# Redesigning a minibinder against a TIGR00725 family protein

The target is a TIGR00725 family protein, or possibly one domain of it: MRRIGVIGAGLCDDRIYELAYTVGQMVAERGAILYCGGLGGVMEASAKGACSKGGLTVGIIPGVKASEANDYIKIPIVTGMGHARNVILVRSCEALIAISGSHGTLSEIALALKMWKPVIGLHTWKDIPEVHYVETAKDAVEKAFSLLP

The starting binder has 93 residues: SNEFTERALELAEIFEERVEAGETAEEKLDAIKEFIEEYKDELSDLALELIEAFLEDLEEIRDEDPELFKERIDHYKRLIAIIVKGLLKEREQ

The site centres on a target helix bearing His103, Leu106, Ser107, Ala110, Leu111, Leu113 and Lys114, flanked by loops that include Trp116, Trp125 and Ile128. The binder's third and fourth helices lie against it, and its N-terminus reaches target Gly101, Ser102 and Trp125. All structures here are computer models, and all effects on binding are predicted from them rather than measured.

Replacements are always in the binder, and the starting design is the first lead.

## Isoleucine 82 to leucine

Is predicted binding lower or higher after isoleucine 82 to leucine? Much lower. In the fourth helix, Ile82 rests against target Leu106 and Ile128. Leucine is just as hydrophobic, only branched differently, yet this design has no reliable docked model, so contacts cannot explain the drop.

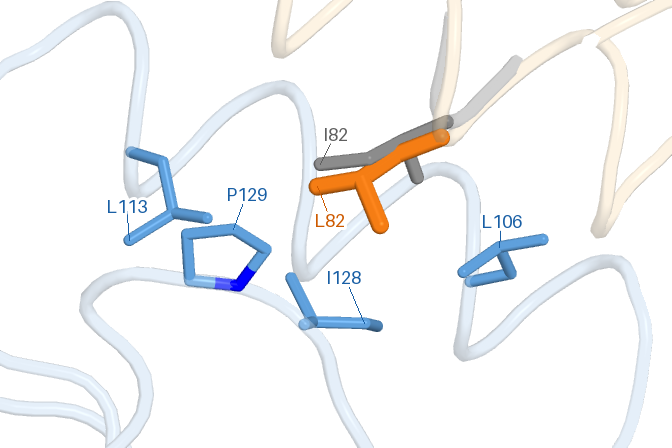
Isoleucine 82 to leucine, overlaid on the earlier pose near target Leu106 and Ile128, with the old side chain gray, the new one orange and target residues blue. Each close-up shows one of several predicted models, with close polar atoms joined by dashes; only those that persist from model to model count as bonds in the text.

## Glutamate 23 to lysine, alanine 47 to glycine, isoleucine 82 to leucine

Is this triple replacement predicted to bind more tightly than the current lead? Yes, far more tightly. Leu82 meets target Leu106 and Ile128, as isoleucine did. Positions 23, in a loop, and 47, in the third helix, make no consistent target contact before or after. Since Leu82 alone fares badly, one or both companions seem to matter, though the contacts do not show how. All three carry forward in the new lead.

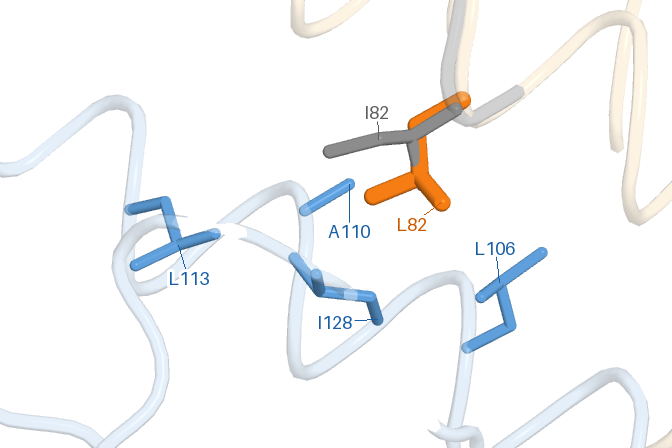
Isoleucine 82 to leucine, with target Leu106, Ala110, Leu113 and Ile128.

## Glutamate 71 to lysine, lysine 85 to arginine, leucine 87 to methionine

Do these three send predicted binding up, down or nowhere? Sharply down. In the fourth helix, position 71 stays clear of the target and Arg85 only grazes target Asp127 and Pro129. In the following loop, Met87 keeps leucine's contacts with target His103 and Ser107 but loses Leu106. Binder Gly86 gains a backbone hydrogen bond to His103, while binder Ser1 loses its bond to target Ser102. The lost hydrophobic contact may contribute, but no replacement can be singled out.

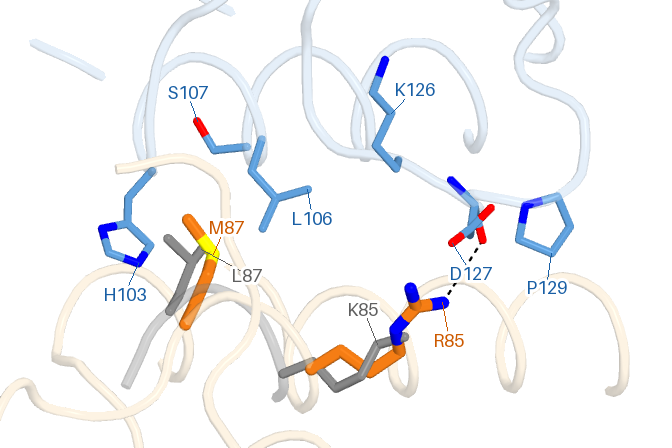
Leucine 87 to methionine and lysine 85 to arginine, with target His103, Leu106, Ser107, Asp127 and Pro129.

## Arginine 7 to glutamate

Is modelled binding lower or higher after arginine 7 to glutamate? Much higher. Neither side chain, in the first helix, makes a lasting target contact, so the interface offers no explanation. Negative charge near a helix's start often stabilizes it, which might steady the neighbouring N-terminal segment. Glu7 joins the current lead.

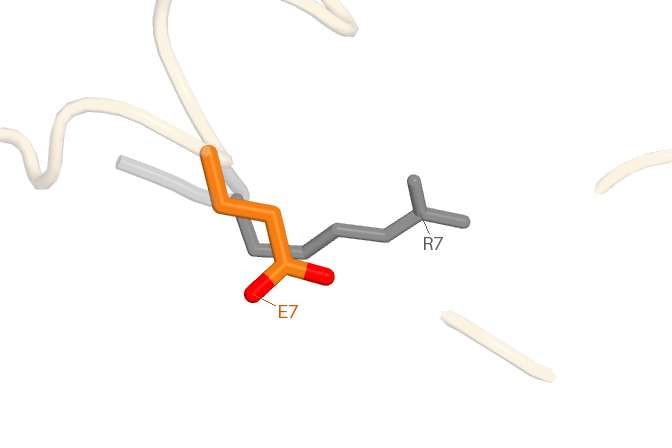
Arginine 7 to glutamate, with no target residue near enough to draw.

## Valine 84 to isoleucine

Should valine 84 to isoleucine tighten binding, by the model's account? No, it is about as tight. This fourth-helix position has no persistent target contact with either residue, so the extra carbon has little to offer. The lead keeps valine.

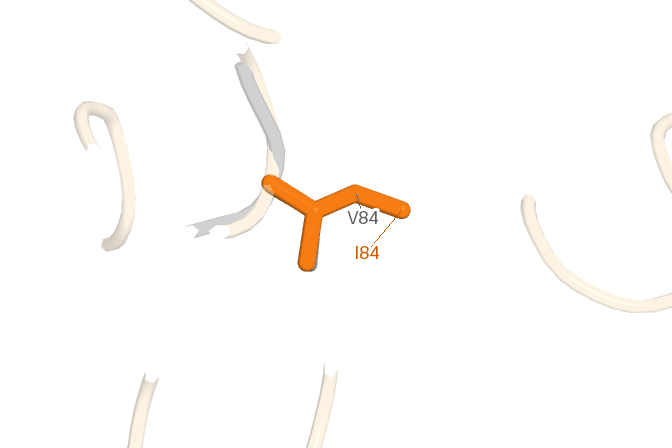
Valine 84 to isoleucine, with no target residue close by.

## Arginine 72 to glutamine

Up, down or flat: how does arginine 72 to glutamine affect predicted binding? Flat. Arg72, in the fourth helix, lies against target Trp116, whereas the shorter, neutral glutamine only brushes it. Arginine often pairs well with aromatic rings, but this pairing appears dispensable. The lead is unchanged.

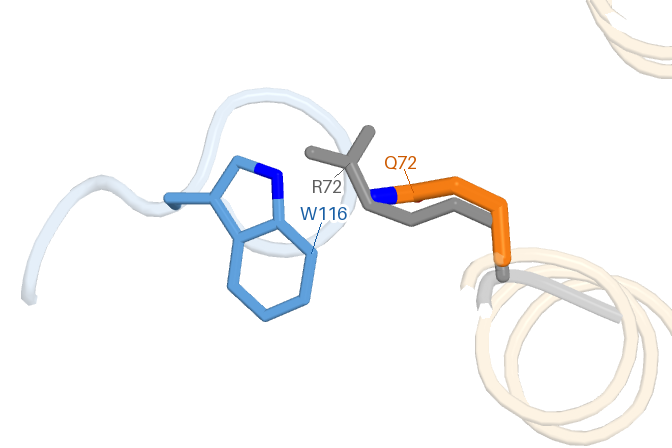
Arginine 72 to glutamine, beside target Trp116.

## Aspartate 57 to glutamate

Is computed binding lower or higher after aspartate 57 to glutamate? Neither; it is essentially the same. Both acids reach from the third helix to touch target Lys114 and form a salt bridge with it, so the flexible lysine seems to accommodate either length. Binder His75 adds a hydrogen bond to the Lys114 backbone without evident benefit. Asp57 stays.

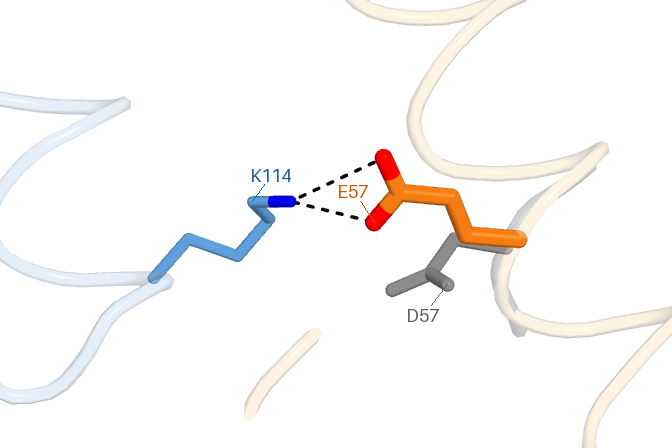
Aspartate 57 to glutamate, beside target Lys114.

## Leucine 87 to glutamate

Is the design with leucine 87 to glutamate expected to bind more tightly than the current lead? No, far less tightly. Leu87 sits against target His103 and Leu106; with glutamate, no dependable pose emerges. A charge is probably costly where a hydrophobic side chain covered Leu106.

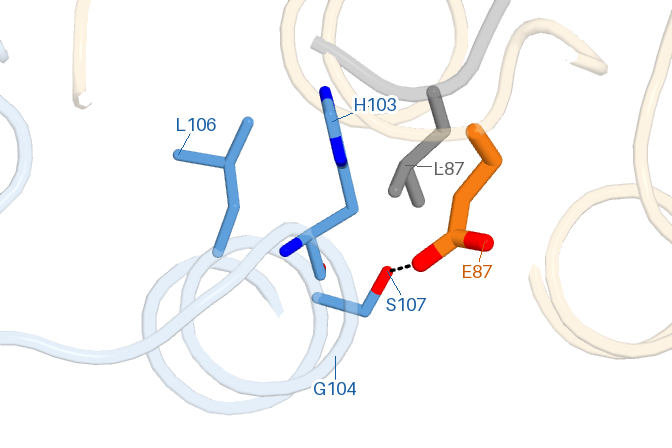
Leucine 87 to glutamate, near target His103, Leu106 and Ser107.

## Leucine 46 to isoleucine, phenylalanine 54 to tyrosine, arginine 72 to glutamate

Does predicted binding rise, fall or hold with these three? It falls steeply. In the third helix, position 46 trades target Ser107 for target His83. Phe54 lay against target Ala110, Leu111 and Lys114; Tyr54 retains Lys114 and hydrogen-bonds to the Ala110 backbone, but loses Leu111. Glu72 scarcely reaches target Trp116. The third helix may sit differently, though the blame cannot be divided.

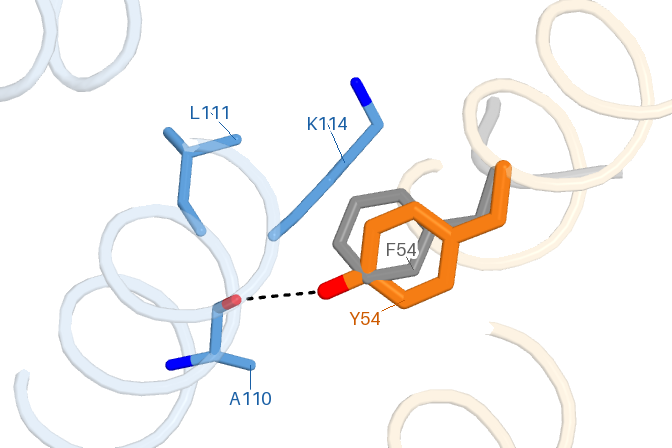
Phenylalanine 54 to tyrosine, with target Ala110, Leu111 and Lys114.

## Glutamate 92 to asparagine

Is predicted binding lower or higher after glutamate 92 to asparagine? It hardly moves. Neither residue engages the target consistently from the binder's tail, so this charge seems unimportant. The current lead stands.

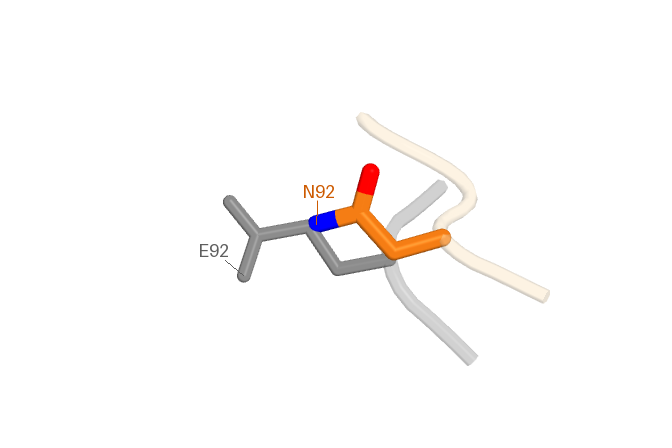
Glutamate 92 to asparagine, with no target residue in range.

## Leucine 46 to isoleucine, histidine 75 to isoleucine, leucine 82 to isoleucine

Are these three isoleucines predicted to tighten binding? No, they weaken it greatly, and the binder finds no convincing placement. In the current lead, Leu46 touches target Ser107, and Leu82 meets target Leu106, Ala110 and Ile128. His75, in the fourth helix, leans on target Trp116 and hydrogen-bonds to the target's Leu113 backbone. An isoleucine side chain cannot make that bond, which is one possible cause among several.

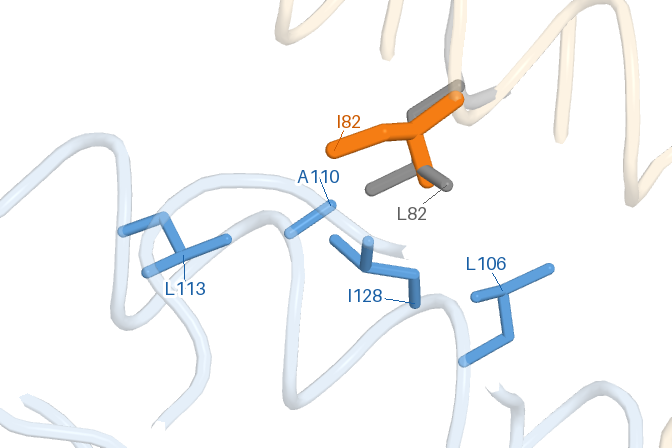
Leucine 82 to isoleucine, with target Leu106, Ala110, Leu113 and Ile128.

## Glycine 86 to arginine

Up, down or flat: what does glycine 86 to arginine do to modelled binding? Far down. Gly86 ends the fourth helix, just skimming target His103, Leu106 and Trp125. With arginine, the complex cannot be modelled with confidence. There may be no room for a long, charged side chain, or the backbone may need glycine's freedom to turn.

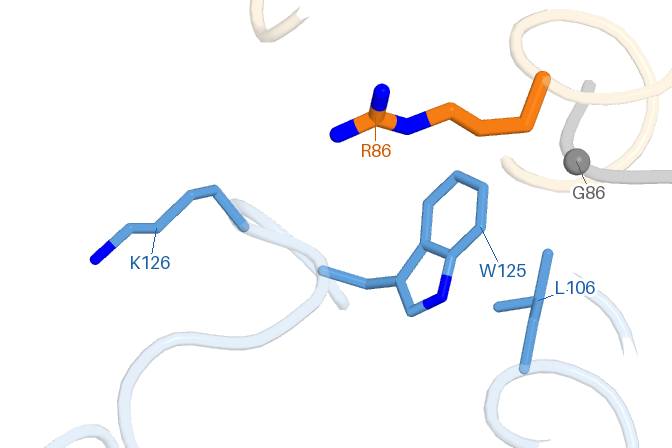
Glycine 86 to arginine, near target Leu106, Trp125 and Lys126.

## Glutamate 90 to glutamine

Is expected binding lower or higher after glutamate 90 to glutamine? About the same. From the binder's final loop, both residues hydrogen-bond to target His103, suggesting that the bond needs no negative charge. The lead keeps Glu90.

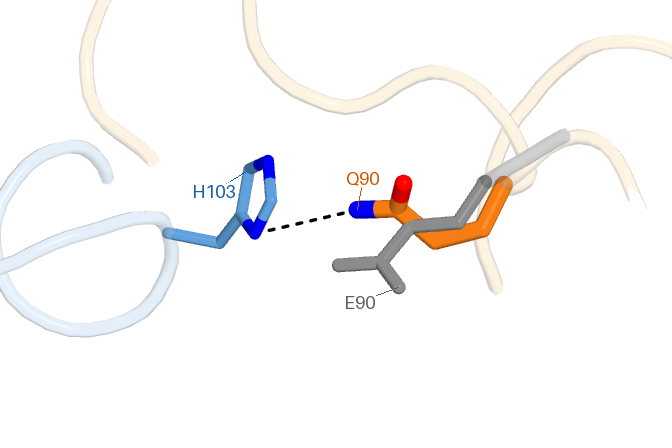
Glutamate 90 to glutamine, beside target His103.

## Phenylalanine 54 to aspartate

Does phenylalanine 54 to aspartate give tighter predicted binding than the current lead? No, but it is about as tight. The ring's packing against target Ala110, Leu111 and Lys114 gives way to a salt bridge with Lys114. Binder Asp57 stops packing against that lysine, and binder His75 shifts its hydrogen bond from the Leu113 backbone to that of Lys114. The new charge pair may offset the lost hydrophobic contact. Phe54 remains in the lead.

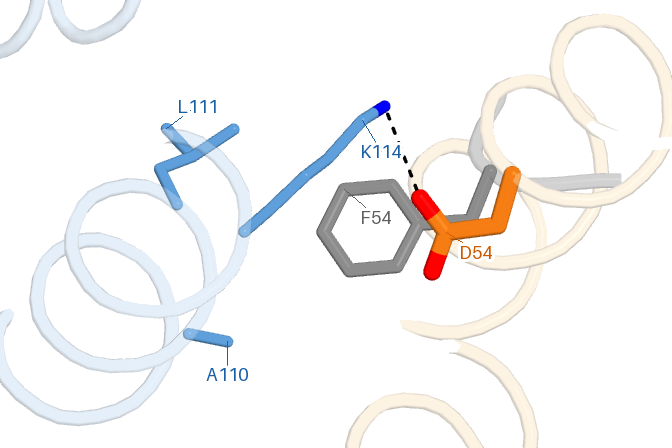
Phenylalanine 54 to aspartate, with target Ala110, Leu111 and Lys114.

## Leucine 87 to histidine

Does leucine 87 to histidine move predicted binding up, down or not at all? Down, by a wide margin. His87 touches target His103 and hydrogen-bonds to its backbone and to target Ser107, but gives up Leu106. Elsewhere, binder Gly86 gains a backbone bond to His103, binder Ile83 meets target Ala110, and binder Leu46 leaves Ser107. Added hydrogen bonds apparently cannot replace leucine's hydrophobic fit.

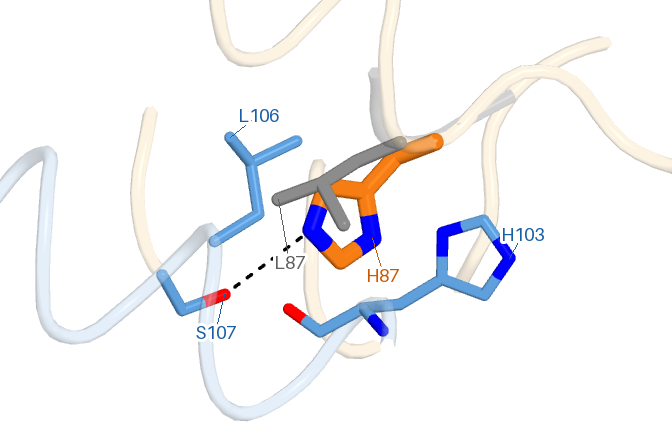
Leucine 87 to histidine, with target His103, Leu106 and Ser107.

## Glutamate 3 to alanine, phenylalanine 4 to methionine, aspartate 57 to asparagine

Is computed binding lower or higher after these three? Much lower, with no trustworthy pose. In the current lead's N-terminal loop, Glu3 grazes target Trp125 and Phe4 rests on it, while Asp57 pairs with target Lys114. Losing the aromatic ring, the salt bridge or both could be responsible.

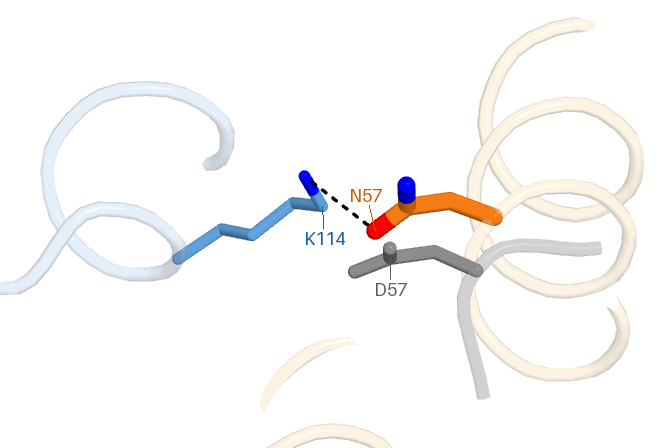
Aspartate 57 to asparagine, near target Lys114.

## Leucine 50 to arginine, phenylalanine 54 to proline, leucine 87 to glutamine

Is this combination predicted to bind more tightly than the current lead? No, far less tightly, and its placement is uncertain. Leu50, in the third helix, covered target Ser107 and Leu111; Phe54 and Leu87 covered further hydrophobic surface. Arginine and glutamine bring polar groups there, and proline tends to break a helix. Any of them might be enough.

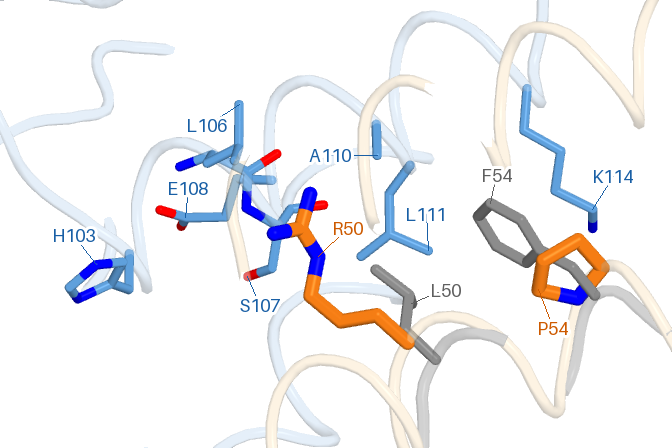
Leucine 50 to arginine and phenylalanine 54 to proline, overlaid on the earlier pose near target Ser107, Ala110, Leu111 and Lys114.

## The resulting design

The best design overall carries arginine 7 to glutamate, glutamate 23 to lysine, alanine 47 to glycine and isoleucine 82 to leucine. It is predicted to bind far better than the start, with a confidently modelled interface.

Its sequence is: SNEFTEEALELAEIFEERVEAGKTAEEKLDAIKEFIEEYKDELSDLGLELIEAFLEDLEEIRDEDPELFKERIDHYKRLIALIVKGLLKEREQ

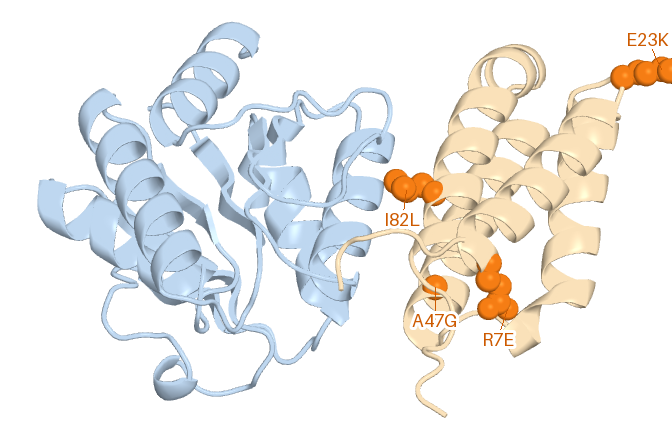
The final complex, with the target pale blue, the binder pale orange and side chains that differ from the start as orange spheres.

## What this target wants

The predictions favor hydrophobic cover along the target helix. The clearest preference is binder Leu87 against target His103 and Leu106, with glycine before it. Leu82 suits target Leu106, Ala110 and Ile128, though it helps only as part of a combination. Binder Leu46, Leu50 and Leu79 extend the cover, His75 bonds to the target backbone, and Phe4 meets target Trp125; none of these is tested alone.

Around target Lys114, the models accept either acid at binder position 57, and phenylalanine or aspartate at 54. Glutamine serves at 72, and at 90 it keeps the hydrogen bond to target His103. Away from the interface, they favor Glu7 and the pairing of Lys23 and Gly47 with Leu82, for reasons the contacts leave open.

They argue against glutamate or histidine at 87, arginine at 86, and replacing several contact residues at once.